# Reading a nanobody interface with a HIRAN domain-containing protein

The target, a bacterial HIRAN domain-containing protein: MNTMQYQPSRHIMDFHLAGFAYCDGLDVIEELRLGQAVQLVREEGNPHDPDAVAVLYKNTKIGYVPAQYNGLFSTLLYYGHGDILEARIQMVNLETHPERQFRVVVKVTDARGDVGA

The starting nanobody, numbered sequentially like the target: DVQLVESGGGLVQPGGSLRLSCAASGFTFSSAVMGWFRQAPGKEREFIGAIIISSGRTFYAVSEWGRFTISRDNSKNTLYLQMNSLRPEDTAVYYCAAWDFSRPRSARGPNYWGQGTLVTVSS

All structures and effects on binding here are computed, reflecting a model's assessment of the interface rather than any measurement.

## CDR3 and the edge of CDR2

Problem: In the binder's CDR3, Arg108 forms a salt bridge with target Asp24, and the Gly109 backbone hydrogen-bonds to target Asp27. What happens when R108T and G109R move the arginine along by one position?

Solution: Predicted affinity decreases sharply, and the mutant cannot be placed reliably on the target. The charge may need its original position, or position 109 may lack room for a side chain.

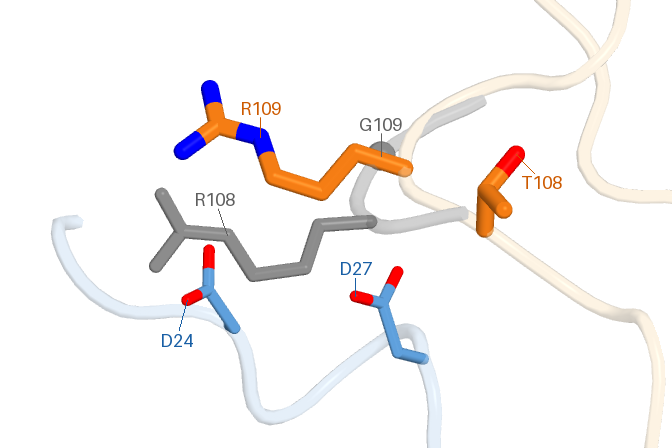
R108T and G109R laid onto the earlier pose, with old side chains gray, new ones orange, and target Asp24 and Asp27 blue. Here and below, any dashes link polar atoms that lie close in one sampled model; the text goes by what most predictions agree on, which may be fewer bonds.

Problem: Binder Ile52, in CDR2, only grazes target Ile29, Glu30 and Leu94. How does I52F fare alongside R108Y, which replaces the partner of target Asp24?

Solution: The pair is predicted to be strongly deleterious, and no convincing complex emerges. Tyrosine cannot supply arginine's charge, though crowding at 52 could also contribute.

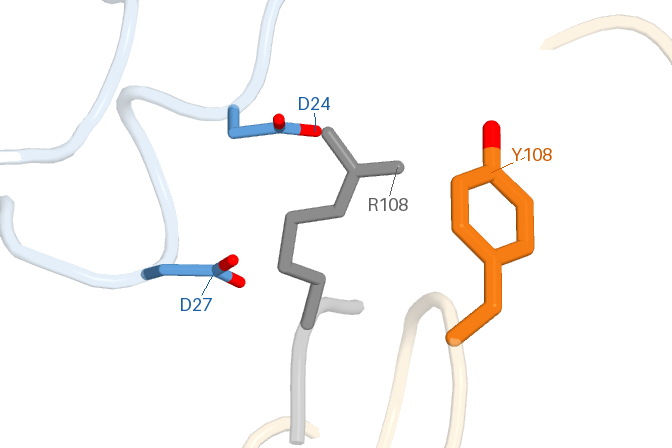
R108Y laid onto the earlier pose, with target Asp24 and Asp27.

Problem: Binder Ala50 in CDR2 brushes target Leu26, while Phe101 in CDR3 rests against target Asp27, Ile29 and Glu30. What do A50T and F101R do?

Solution: The modelled interface deteriorates badly, leaving the binder's position uncertain. Even beside acidic residues, arginine may be a poor replacement for a flat, nonpolar ring. The threonine's share is unknown.

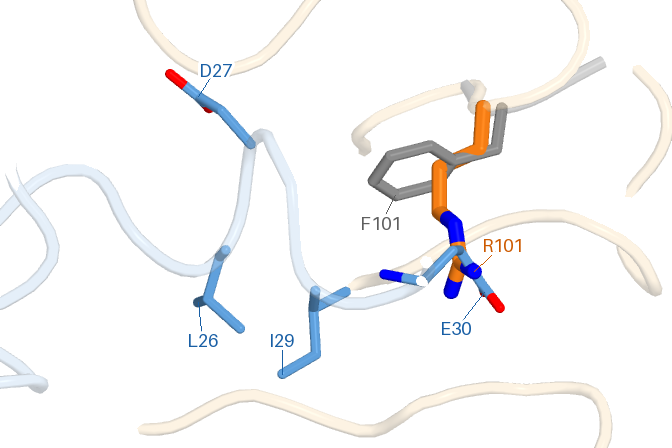
F101R laid onto the earlier pose, with target Leu26, Asp27, Ile29 and Glu30.

Problem: Binder Ile52 and Phe101 both reach target Ile29 and Glu30. What if I52Y adds a ring at the first while F101N removes one at the second?

Solution: This is expected to reduce affinity greatly, so the start remains the best design so far. There is no dependable arrangement to inspect, but small, polar asparagine probably cannot cover the surface that phenylalanine does.

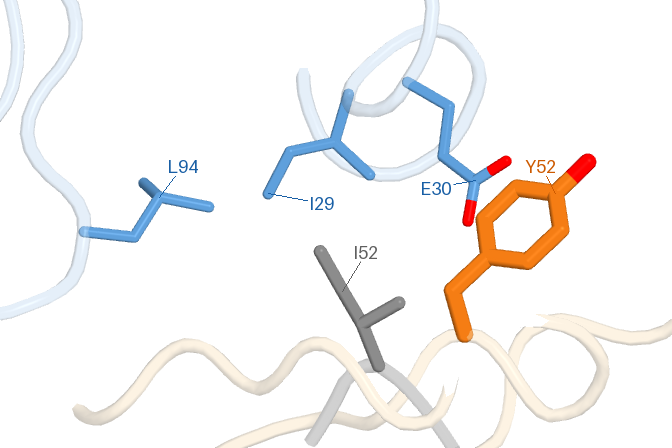
I52Y with target Ile29, Glu30 and Leu94.

## CDR2 and the surface around target Leu94

Problem: Binder Arg57 lies against target Leu94 and Glu95, forming a salt bridge with the latter. Its neighbour Thr58 lightly contacts target Leu94 and Gln101. What follows from R57Y with T58R?

Solution: Predicted affinity increases, and both substitutions are carried forward. Tyr57 gives up the salt bridge but keeps the packing, and Arg58 makes a backbone hydrogen bond to target Gln101. In the framework, Ala61 now meets target Tyr22, and Val62 gains a backbone hydrogen bond to it. The segment may sit more snugly, though neither substitution can take the credit alone.

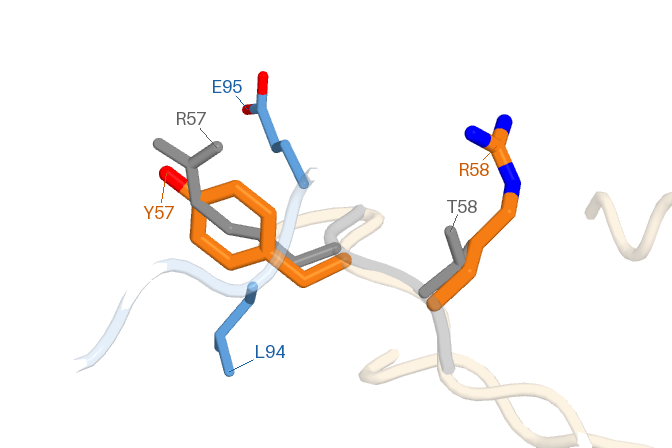
R57Y and T58R with target Leu94 and Glu95.

Problem: Binder Phe59 nestles among target Phe20, Leu26, Ile29, Leu94, Gln101 and Phe102, while Tyr57 covers target Leu94 and Glu95. How do Y57L and F59Y compare with the best design so far?

Solution: They are predicted to be highly deleterious, with no trustworthy binding geometry. A hydroxyl may be costly to bury in this largely hydrophobic pocket, and leucine at 57 offers less surface than a ring.

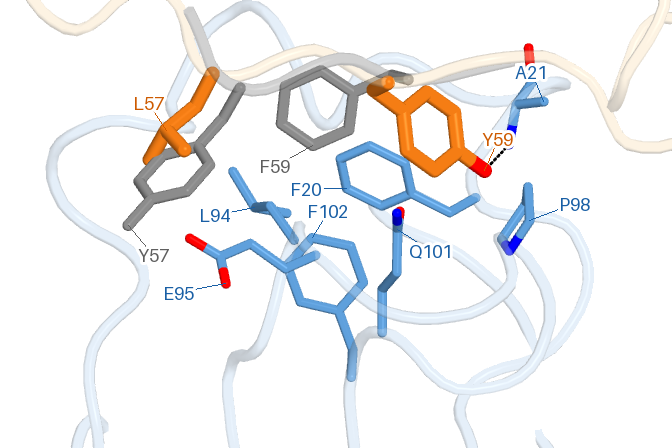
F59Y and Y57L with target residues including Phe20, Leu94, Glu95 and Phe102.

## The loops facing target Leu26 and Asp27

Problem: Binder Trp99 in CDR3 leans on target Leu26 and Asp27 and, like the Gly109 backbone, hydrogen-bonds to that aspartate. What is the effect of W99E with G109N?

Solution: Predicted affinity decreases steeply, and the model cannot settle on a complex. Glutamate probably sacrifices the packing while bringing a negative charge near target Asp27.

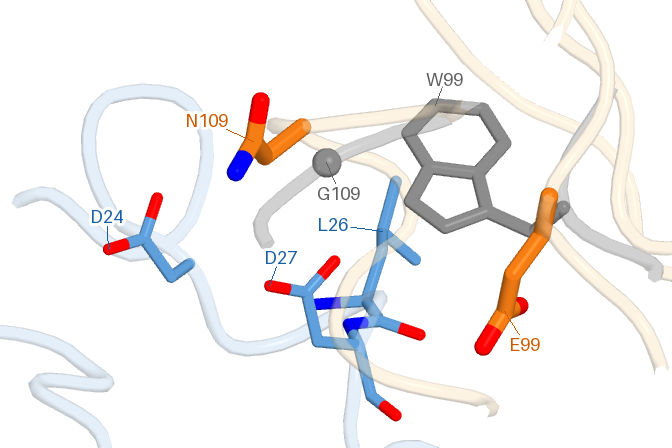
W99E and G109N laid onto the earlier pose, with target Asp24, Leu26 and Asp27.

Problem: Binder Val33 in CDR1 skims target Leu26 and Ile29. Suppose V33F enlarges it while W99H shrinks the ring over target Leu26 and Asp27. What results?

Solution: The modelled interface deteriorates severely, and its geometry becomes doubtful. Histidine can donate a hydrogen bond but lacks tryptophan's breadth, which a ring at 33 apparently does not restore.

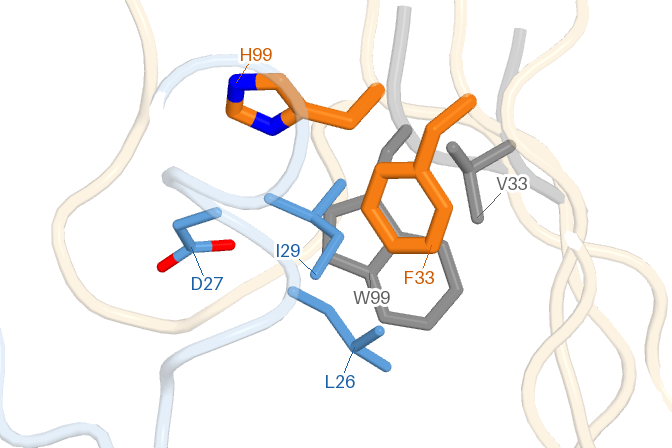
V33F and W99H with target Leu26, Asp27 and Ile29.

## CDR2 between target Ile29 and Leu94

Problem: Binder Ile52 now sits at the fringe of target Ile29 and Leu94, with Tyr57 against target Leu94 and Glu95. What comes of redistributing their bulk through I52W and Y57S?

Solution: The mutant is expected to have much lower affinity and has no reliable placement. Serine likely leaves target Leu94 less covered, while tryptophan may not fit at 52.

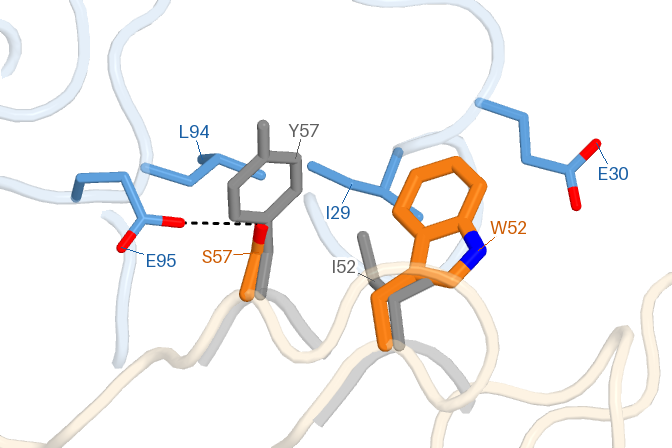
I52W and Y57S with target Ile29, Glu30, Leu94 and Glu95.

Problem: I52V trims that same peripheral isoleucine, and F59R replaces the ring held among target Phe20, Leu26, Ile29 and their neighbours. How does the interface respond?

Solution: Predicted affinity decreases drastically, without a credible bound structure. Burying a charge in a nonpolar pocket is the likelier cause, although this mutant does not isolate it.

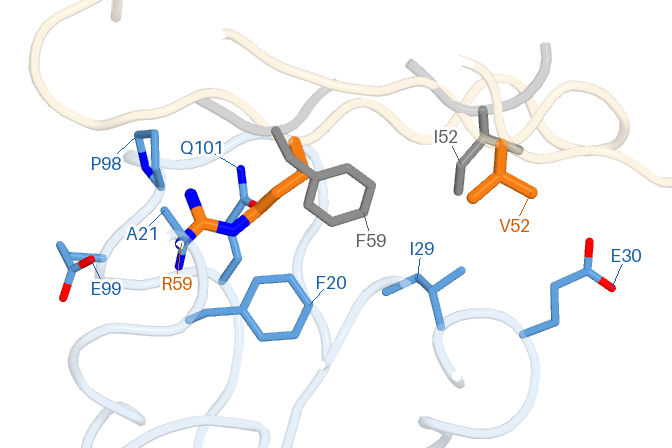
F59R and I52V with target residues including Phe20, Ala21, Ile29 and Gln101.

## The acidic patch and its surroundings

Problem: Binder Phe101 covers target Asp27, Ile29 and Glu30, while Arg108 lies along target Asp24 and pairs with its charge. What do the shorter side chains of F101V and R108N bring?

Solution: They are predicted to be very deleterious, and the binder's orientation is unresolved. Valine is hydrophobic but may lack the reach, and neutral asparagine cannot form a salt bridge.

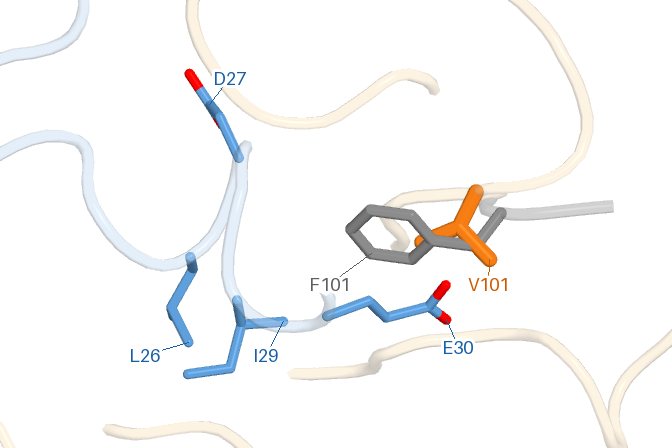
F101V laid onto the earlier pose, with target Leu26, Asp27, Ile29 and Glu30.

Problem: Binder Trp99 and Gly109 both hydrogen-bond to target Asp27. What if W99E and G109R give them opposite charges?

Solution: The modelled interface deteriorates greatly, with no clear way for the partners to meet. Whether asparagine or arginine accompanies Glu99, the outcome is similar, which fits a need for tryptophan, glycine or both.

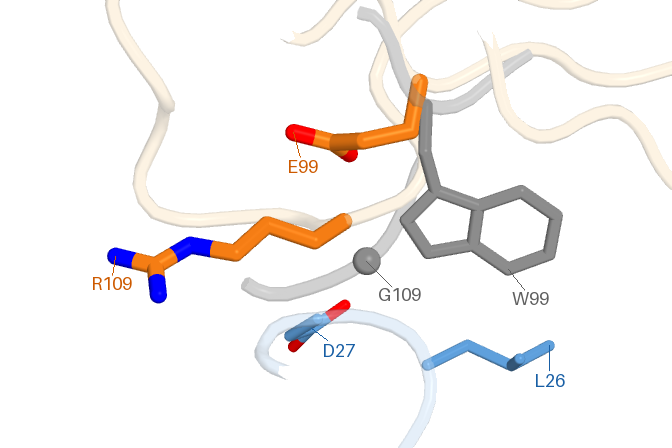
G109R and W99E laid onto the earlier pose, with target Leu26 and Asp27.

Problem: Binder Ser54 in CDR2 has no consistent target contact, whereas Arg108 pairs with target Asp24. S54R with R108G preserves the net charge. What happens to predicted affinity?

Solution: It decreases by a wide margin. Arg54 finds no lasting partner, and Gly108 makes a backbone hydrogen bond to target Asp27, but the salt bridge is gone. The location of the charge seems to matter more than the total, consistent with every other mutant that removes Arg108.

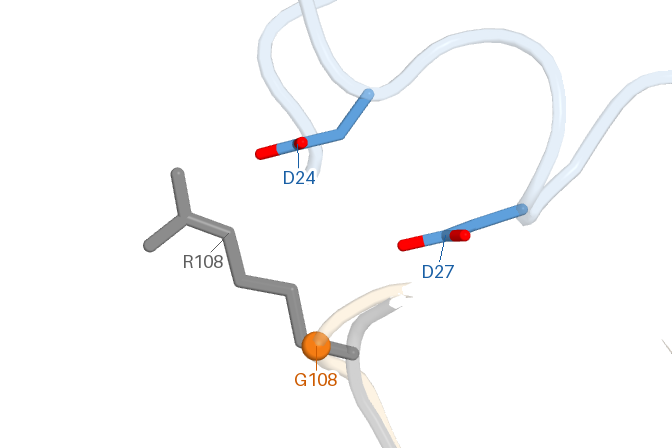
R108G with target Asp24 and Asp27.

Problem: Y57H alters the binder's ring over target Leu94 and Glu95, and G109K puts a lysine where the backbone bonds to target Asp27. How does this pair fare?

Solution: It is expected to reduce affinity substantially. His57 retains packing only with target Leu94, while Lys109 loses the hydrogen bond and scarcely reaches Asp27. Binder Arg105 also loses its salt bridge to that aspartate, suggesting that a side chain at 109 disturbs the loop.

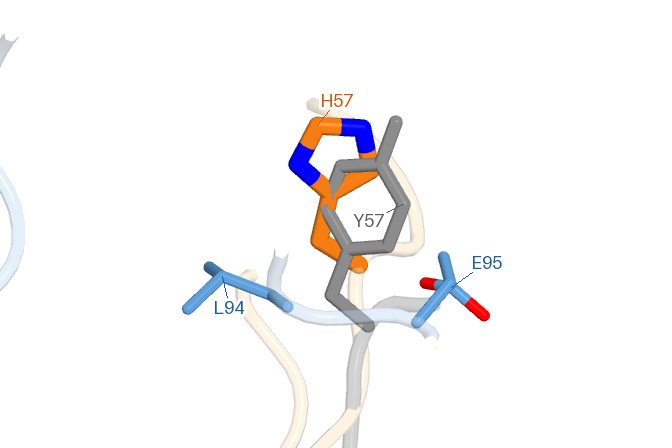
Y57H with target Leu94 and Glu95.

## CDR1 and the neighbouring aromatic contacts

Problem: Binder Ser31 in CDR1 makes only glancing contact with target Glu30, and Ala107 in CDR3 has no regular partner. What do S31R and A107T change?

Solution: The modelled interface improves, and this mutant becomes the best design so far. Arg31 forms a salt bridge with target Glu30, while Thr107 merely brushes target Asp27. A long, positive side chain reaching the acid is the plausible explanation, though the threonine may contribute.

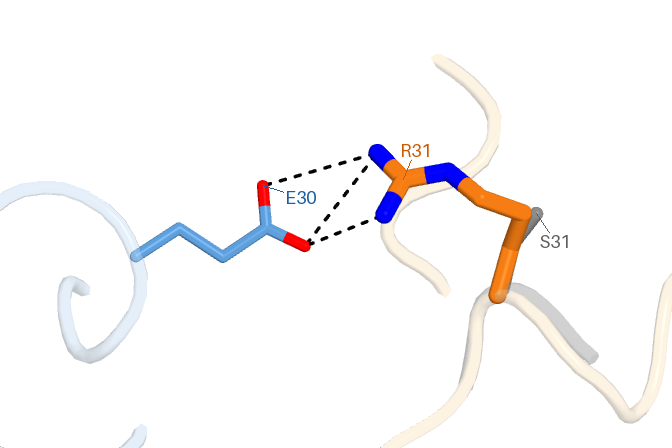
S31R with target Glu30.

Problem: R31D reverses the binder's charge facing target Glu30, and F59W enlarges its ring in the pocket around target Phe20 and Leu94. What is the outcome?

Solution: The combination is predicted to be severely deleterious, and no well-defined complex results. Aspartate would be expected to repel target Glu30, and tryptophan may overfill the pocket.

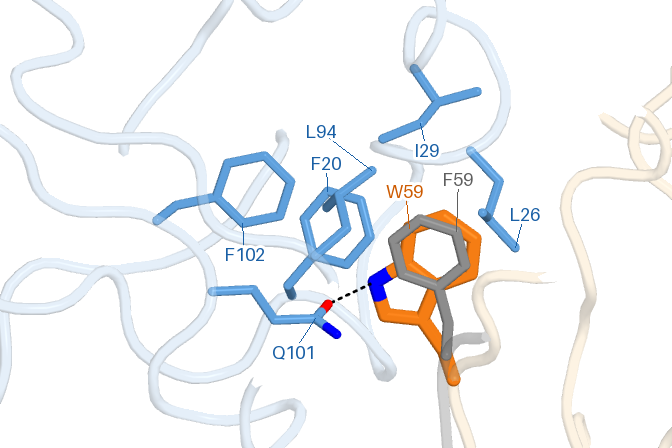
F59W with target Phe20, Leu26, Ile29, Leu94, Gln101 and Phe102.

Problem: Binder Val33 lies just within reach of target Leu26 and Ile29, and Phe101 spans target Asp27, Ile29 and Glu30. Where do V33I and F101K lead?

Solution: Predicted affinity decreases markedly. Ile33 keeps the same faint contacts, while Lys101 exchanges the ring's packing for hydrogen bonding to the backbone of target Leu26 and Asp27. Binder Arg31 loses its salt bridge, and Phe59 no longer packs against target Gln101 or Phe102. Phe101 may therefore help to seat the surrounding interface.

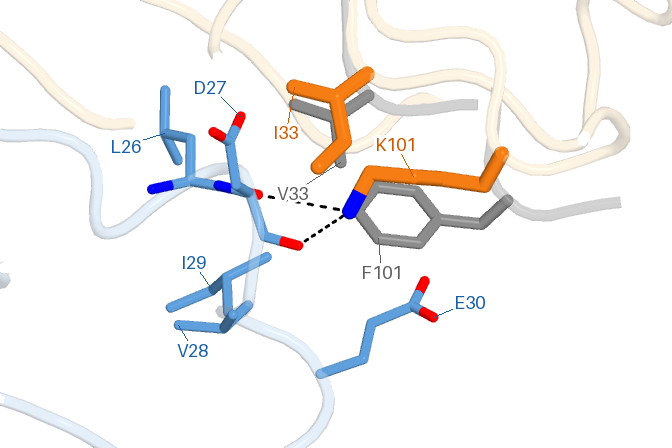
F101K and V33I with target Leu26 through Glu30.

## The interface as a whole

The best design overall carries S31R, R57Y, T58R and A107T. Its predicted affinity is far higher than that of the start, although the modelled interface is only moderately certain.

Its sequence: DVQLVESGGGLVQPGGSLRLSCAASGFTFSRAVMGWFRQAPGKEREFIGAIIISSGYRFYAVSEWGRFTISRDNSKNTLYLQMNSLRPEDTAVYYCAAWDFSRPRSTRGPNYWGQGTLVTVSS

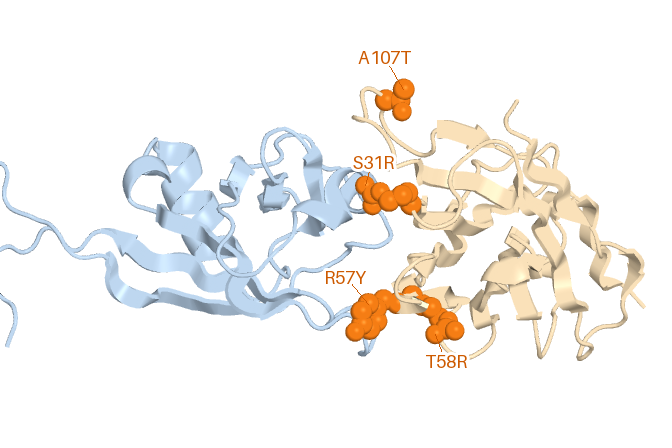
The final complex, with the target pale blue, the binder pale orange and the side chains that differ from the start as orange spheres.

What does this target want from a binder? The predictions favor an aromatic centre: Phe59 in the hydrophobic pocket, Trp99 over target Leu26 and bonded to Asp27, and Phe101 across target Asp27, Ile29 and Glu30. Beside it, they favor Tyr57 together with Arg58. Framework residues Phe47, Ala61, Val62 and Trp65 extend the contact surface, but no mutant tests them.

Around this centre, the predictions favor arginines that each reach a target acid: Arg31 to Glu30, Arg105 to Asp27 and Arg108 to Asp24. They also favor glycine at 109, whose backbone bonds to target Asp27.

They disfavor replacing the central rings, even with other aromatics, removing Arg108, adding a side chain at 109 or placing an acid at 31. No mutant with extra bulk at 33 or 52 helps either. Because the substitutions all come in pairs, each preference is an inference, but together they point to keeping the aromatic packing and placing positive charge where it reaches an acid without displacing an existing contact.